# Side-chain preferences of a minibinder against an ABM domain-containing protein

The target is a protein containing an ABM (antibiotic biosynthesis monooxygenase) domain. Its binding site runs along a largely polar helical surface, through a proline-containing loop and onto an acidic strand.

Target sequence: MSEKIYCVASFKPKPGKEEAVFKALQGLEPNAHREDACIHYTVTRQIDNPFAQGTSYPIVFHEIWASREEFEAHCQRKEIQDFFAQHVEAPDGDIEDANVCVYTDEPWNFDAPKV

Starting minibinder, 94 residues: SFFEYSSPVIRLRIEQIEELIEKAREKKRRGELSPEEREEAVHVIRRALRLLGKRFKMFEYVFNKEGLYGKEGEVEELAREIERLRELFEEFLR

Here is the predicted structure of the unmutated complex.
């Protein structure tokens, strides 16, 4: 059984590069939406709100994939690999830091230790 | 394939990081590397090495998962080159 994957990828642009980074990330959306396993794939920018009591990088990609295997296949696409190589990894890239976290909504395994 | 796309990226990054280290070493040898410039060079190179390590880890994961017959030599070579860069950087830091 395939498990649904939730991905939160947060991005810290270099100073003055916020709009360029947001637009470059947004540009990834069309091809991802054509992947059959893509349930959600949208880049957002952080806003202020009195109920927001945490800290985050200012730009966040929200993703939901139908399975782990299809999430991994997405990550392996040339367009995605080239994006990270050019914008994050290259010394002259516009992104200072990226933090990619992956989550499941499957229940925690609370089985007794005897298993 | 991912292996075919990712290997050239790793090799390019290895070359770029080596060039960054060599440029910093040359400036240091000429007495042209201020404390501020040294700190910036260290930050840039350390960051680049960390990111290269992450990319190689993903590359290695896919290699192992797919059981890519005949590619063991290339994976081992890239690992050795990355370790060589780390050693070169450590020498610069001394």
């Amino acid at each position: 059984m395939s498990e649904k994957i939730y991905c939160v990828a947060s991005f810290k642009p270099k100073p003055g590069k916020e709009e360029a980074v947001f637009k470059a990330l947004q540009g990834l959306e069309p091809n991802a939406h054509r992947e059959d396993a893509c349930i959600h794939y949208t880049v957002t920018r952080q806003i202020d709100n009195p109920f927001a009591q945490g800290t985050s990088y200012p730009i966040v990609f929200h993703e939901i994939w139908a399975s782990r295997e299809e999430f991994e296949a997405h990550c392996q696409r040339k367009e995605i690999q080239d994006f990270f190589a050019q914008h994050v990894e290259a010394p002259d890239g516009d992104i200072e830091d990226a933090n990619v976290c992956v989550y499941t909504d499957e229940p925690w395994n609370f089985d007794a230790p005897k298993v | 394939s991912f292996f075919e796309y990712s290997s050239p990226v790793i090799r390019l990054r290895i070359e770029q990081i080596e060039e960054l280290i060599e440029k910093a070493r040359e400036k240091k040898r000429r007495g042209e590397l201020s404390p501020e410039e040294r700190e910036e060079a260290v930050h840039v190179i350390r960051r680049a090495l960390r990111l290269l390590g992450k990319r190689f880890k993903m590359f290695e994961y896919v290699f192992n998962k797919e059981g890519l017959y005949g590619k063991e030599g290339e994976v081992e070579e890239l690992a050795r080159e990355i370790e060589r860069l780390r050693e070169l950087f450590e020498e610069f830091l001394r």

All structures and outcomes here are computational predictions, and none comes from experiment.

The binder engages the site with two helices. From helix 1, F2 and Y5 cover the target's Q76, K78 and Q81, while R13 reaches its A85. From helix 2, R47 and R55 bond to the target backbone, and Y61 and K65 meet the target's E72.

## 1. A48V

With A48V, predicted affinity increases. Alanine at this helix 2 position makes no lasting contact, whereas valine rests against the target's P91, as the binder's L20 now does too. The larger side chain probably completes a small hydrophobic patch around the proline ring. The change is carried forward.

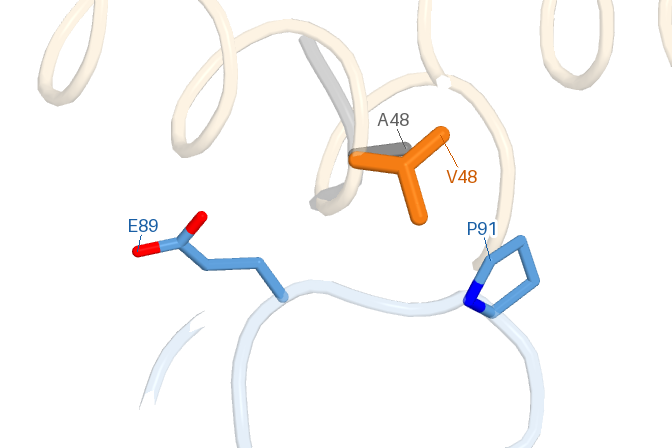
A48V near the target's E89 and P91, with the old side chain in gray, the new one in orange and target residues in blue. Only one of the repeated predictions is pictured each time, with dashes for its possible hydrogen bonds; some don't hold up in repeat predictions, and the text doesn't count them.

## 2. Y61A and E66H

This variant, Y61A with E66H, scores below the best design so far. Y61, on helix 2, lies against the target's E72 and hydrogen-bonds to it, and alanine does neither. Position 66 only grazes the target's Q76 before and after, so the missing tyrosine is the likelier cause.

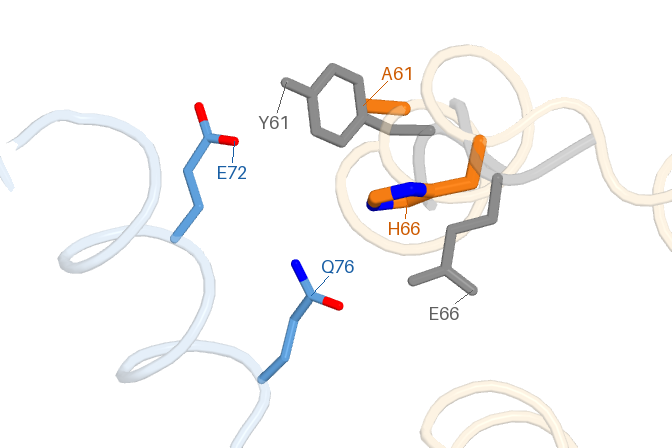
Y61A and E66H with the target's E72 and Q76.

## 3. R55Q and E66A

Combining R55Q and E66A makes predicted binding much weaker. R55, on helix 2, hydrogen-bonds to the backbone and side chain of the target's Q81 and forms a salt bridge with its E89. Shorter, neutral glutamine probably cannot span these partners, but the variant has no reliable placement in which to check.

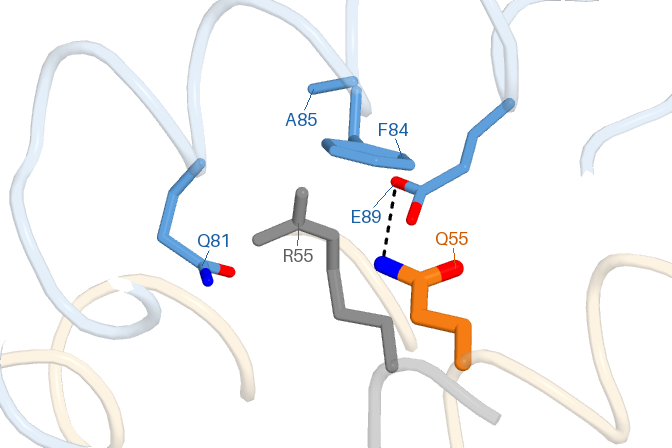
R55Q among the target's Q81, F84, A85 and E89.

## 4. K65R

K65R leaves computed binding about the same. Either basic side chain forms a salt bridge from helix 2 to the target's E72, suggesting that the two are interchangeable here. Lysine stays.

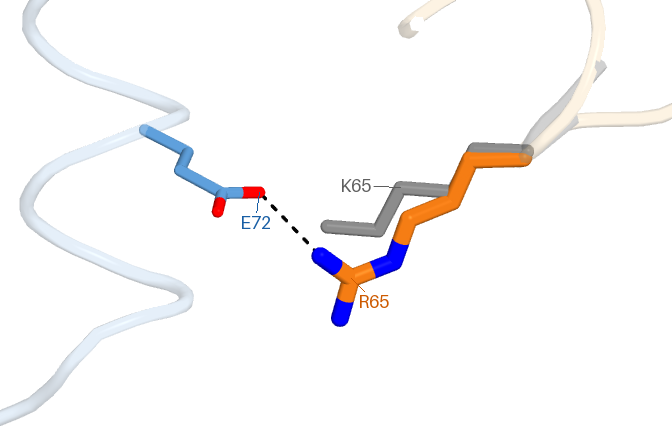
K65R beside the target's E72.

## 5. Y61E

Y61E is disfavored by the calculation. Glutamate gives up the tyrosine's packing and hydrogen bond with the target's E72, and may be repelled by that residue. The binder's Y5 also switches partners, and its R55 loses a bond to the target backbone.

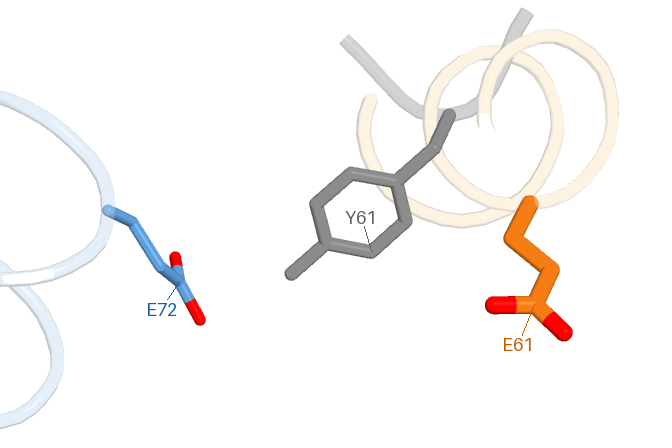
Y61E with the target's E72.

## 6. R47M

Computed binding goes down with R47M. Arginine donates hydrogen bonds to the target backbone at V88, I95 and E96, whereas methionine, lacking side-chain donors, simply leans on the target's D97. New contacts elsewhere, including a salt bridge from the binder's R50 to that aspartate, apparently do not compensate.

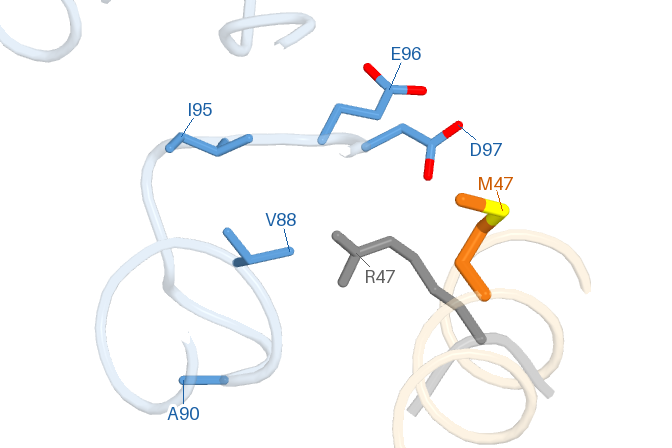
R47M near the target's V88, A90, I95, E96 and D97.

## 7. F2L

Predicted affinity decreases with F2L. Leucine still touches the target's Q76 and Q81, but the binder's Y5 trades its contacts with the target's Q76 and K78 for hydrogen bonds to Q81 and D82. The flat phenyl ring may seat the start of helix 1 better than a branched chain does.

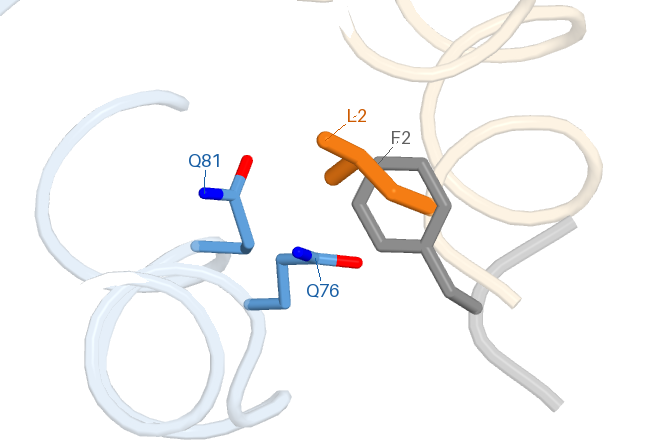
F2L beside the target's Q76 and Q81.

## 8. F2L and L51K

F2L paired with L51K scores about level with the best design so far, and neither change is kept. L2 behaves as before. On helix 2, K51 preserves leucine's contacts with the target's V88 and E89, adding a salt bridge to its D97 and a hydrogen bond to its A98 backbone. These plausibly offset the cost of F2L.

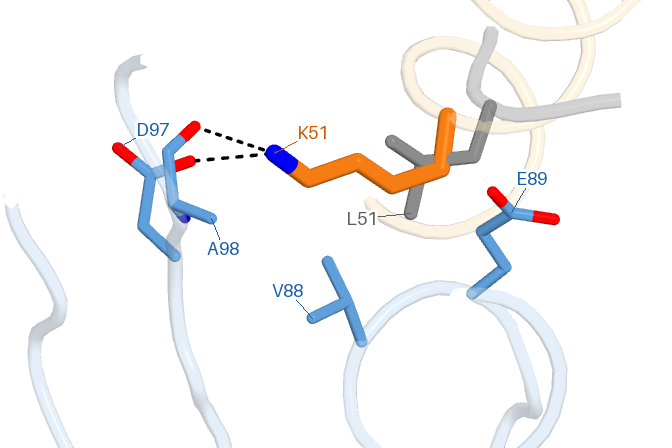
L51K with the target's V88, E89, D97 and A98.

## 9. F2L and E66Y

When F2L accompanies E66Y, computed binding goes down sharply. L2 holds the target's Q76 but loses Q81, while Y66 only brushes the target's E72. The drop exceeds that of F2L alone, implicating the bulky tyrosine, although its sparse contacts do not explain why.

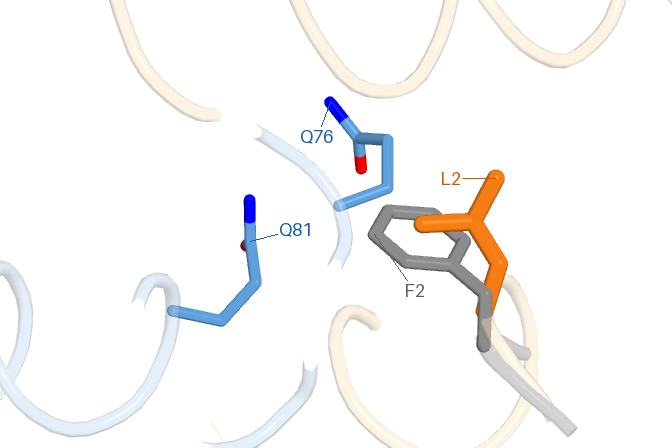
F2L with the target's Q76 and Q81.

## 10. Q16V and R55M

The calculation strongly disfavors Q16V with R55M and finds no dependable binding mode. Q16, on helix 1, scarcely reaches the target's P91, so suspicion falls on position 55. Methionine is long, but lacks the charge and donors that arginine offers the target's E89 and Q81.

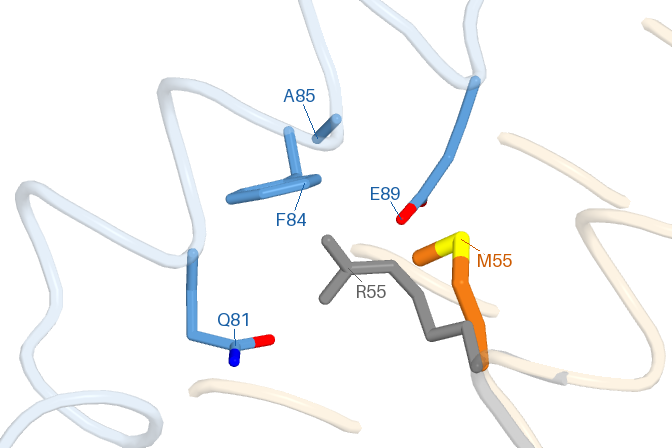
R55M, overlaid on the earlier design's pose, with the target's Q81, F84, A85 and E89.

## 11. M58T

Predicted affinity is essentially unchanged by M58T. Methionine extends from helix 2 to the target's C75, Q76 and Q81, while threonine makes no persistent contact, so this packing seems to contribute little. M58 is retained.

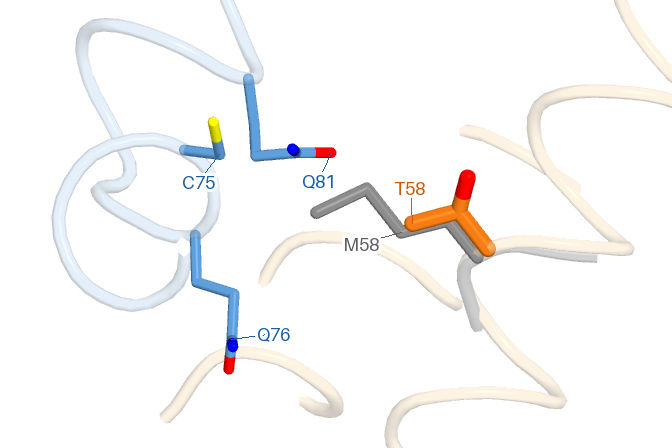
M58T near the target's C75, Q76 and Q81.

## 12. F2T and R55V

The variant carrying F2T and R55V scores far below the best design so far, and its position on the target is uncertain. Short, branched residues replace both the ring over the target's Q76 and the arginine linking its Q81 and E89. Either loss could contribute.

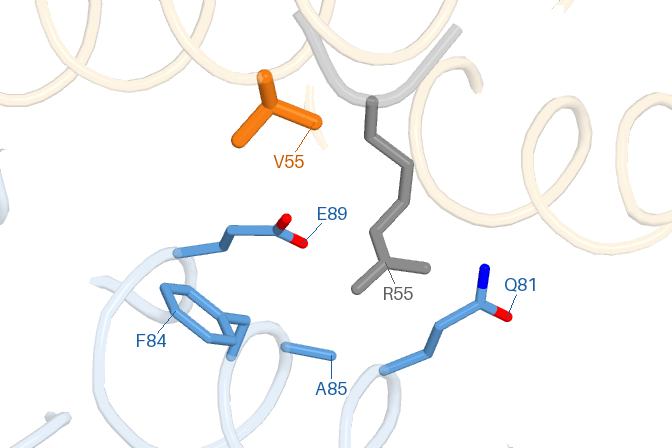
R55V with the target's Q81, F84, A85 and E89.

## 13. F2L and V62H

Predicted binding is weaker with F2L and V62H. Valine on helix 2 sits against the target's Q76, which histidine hardly meets, and the binder's Y5 shifts as in variant 7. Since F2L is unfavorable alone, the histidine's share is unclear.

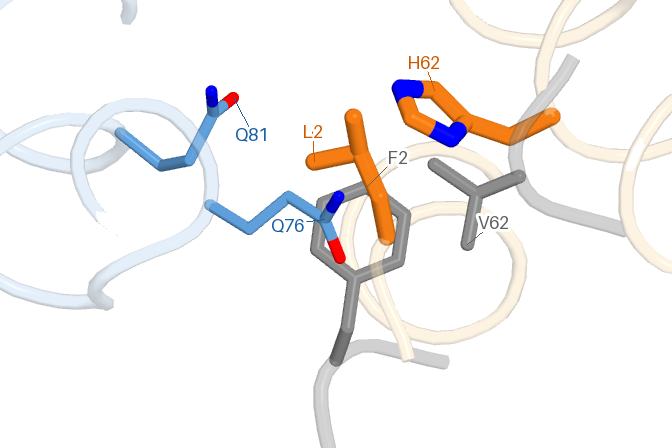
F2L and V62H around the target's Q76 and Q81.

## 14. Y5F and L51N

With Y5F and L51N, computed binding goes up. F5 loses tyrosine's hydrogen bonds to the target backbone but keeps its ring against K78 and Q81, suggesting that the hydroxyl is dispensable. N51 stays beside the target's E89 and hydrogen-bonds to its V88 backbone, which a leucine side chain cannot do.

Nearby, the binder's H43 bonds to the target's E96, and R47 exchanges the backbone of the target's I95 and E96 for that of P91. Neither change can be credited separately, and both are carried forward.

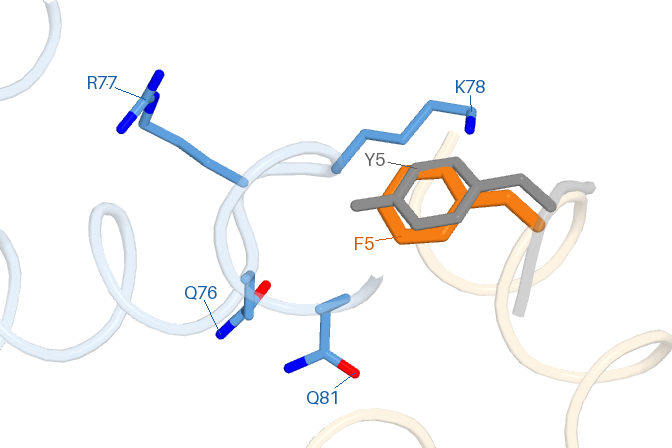
Y5F with the target's Q76, R77, K78 and Q81.

## 15. R13K and N51G

Together, R13K and N51G decrease predicted affinity. K13 keeps the bond to the target's A85 backbone and gains a salt bridge with E89, but leaves A90 and P91. G51 loses the bond to the target's V88 and may loosen helix 2. These losses seem to outweigh the added charge pairing.

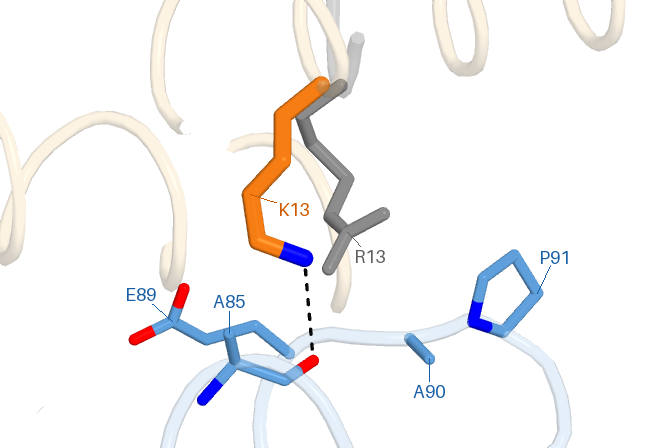
R13K near the target's A85, E89, A90 and P91.

## 16. R55L and E66Q

R55L with E66Q gives far weaker predicted binding, and no trustworthy complex emerges. Leucine cannot reproduce arginine's polar bonds to the target's Q81 and E89. Every variant lacking R55 behaves this way, which suggests an anchoring role, although each carries a second change.

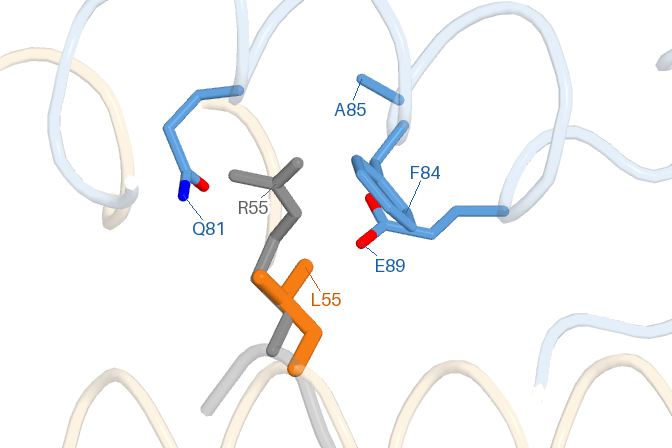
R55L among the target's Q81, F84, A85 and E89.

## 17. F2Q and M58Y

Predicted affinity decreases steeply with F2Q and M58Y. Both new residues hydrogen-bond to the target's Q76, yet Q2 loses the target's Q81 and Y58 its C75. The binder's F5, R13 and V62 also shed contacts. The new bonds appear to be a poor exchange for this packing.

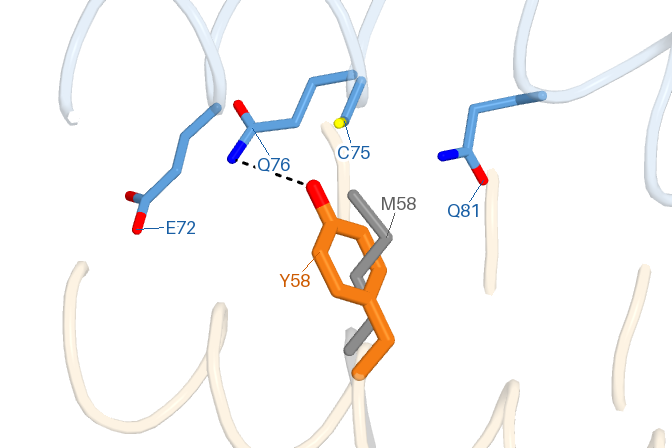
M58Y with the target's E72, C75, Q76 and Q81.

## 18. F2H and V62H

F2H combined with V62H is heavily disfavored by the calculation. H62 gains a hydrogen bond to the target's Q76, but H2 only skims Q76 and Q81, and the binder's R55 loses its bond to the Q81 backbone. A smaller, more polar ring may cover these glutamines poorly, though neither change is isolated.

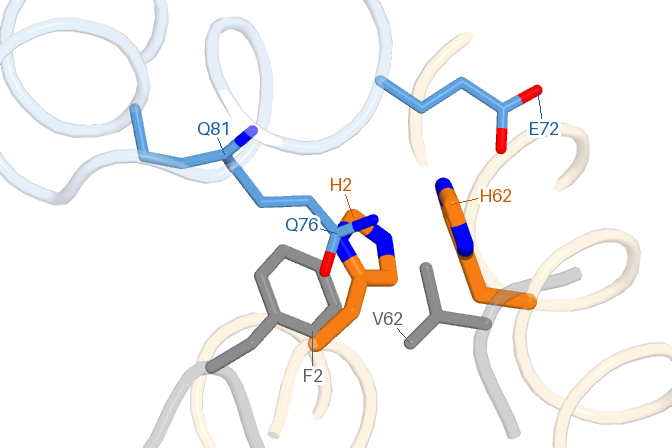
F2H and V62H with the target's E72, Q76 and Q81.

## 19. V48A and K65R

V48A with K65R scores below the best design so far. Alanine no longer reaches the target's P91, and the binder's R13 and R47 lose that proline too. R65 keeps the salt bridge to the target's E72 and is neutral in variant 4, so removing the valine is the probable cause.

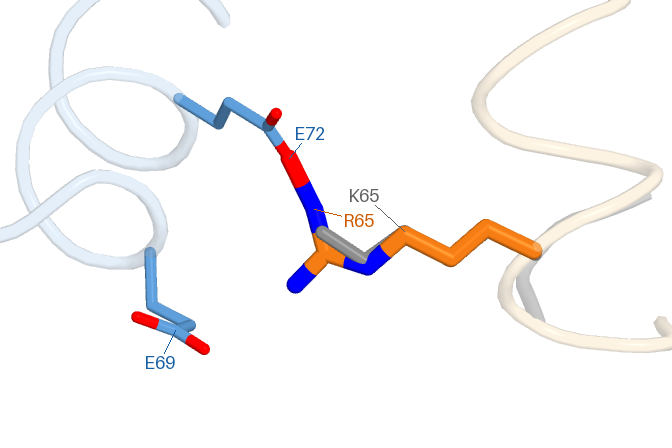
K65R near the target's E69 and E72.

## What the target wants from a binder

The best design overall is variant 14, which carries Y5F, A48V and L51N. It scores far above the starting design, and its interface is predicted with confidence.

Final sequence: SFFEFSSPVIRLRIEQIEELIEKAREKKRRGELSPEEREEAVHVIRRVLRNLGKRFKMFEYVFNKEGLYGKEGEVEELAREIERLRELFEEFLR

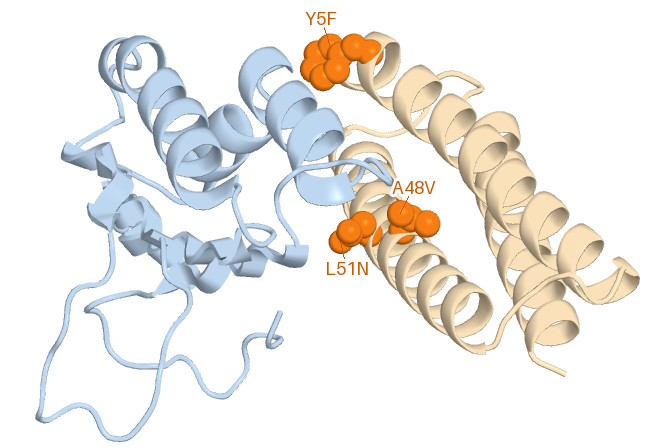
The final complex, with the target in pale blue, the binder in pale orange and side chains that differ from the start as orange spheres.

The predictions favor arginine at binder position 55, linking the target's Q81 and E89, and at 47, donating hydrogen bonds to the target backbone. Valine at 48, supported by L20 and R13, covers the target's P91. On helix 1, phenylalanine is preferred at 2, and phenylalanine at 5 is favored together with asparagine at 51, a position that seems to suit donors able to reach the target backbone. The target's E72 is best met by tyrosine at 61, with either lysine or arginine at 65. Position 58 tolerates the smaller threonine.

The calculations disfavor uncharged replacements at 47 and 55, alanine at 48, alanine or glutamate at 61, and leucine at 2. Polar residues at 2, histidine at 62 and tyrosine at 58 or 66 also look unfavorable, although, as at 55, the evidence comes from paired changes. Across this site, an extra hydrogen bond or salt bridge does not reliably improve predicted binding when it costs packing around the target's Q76, Q81 or P91.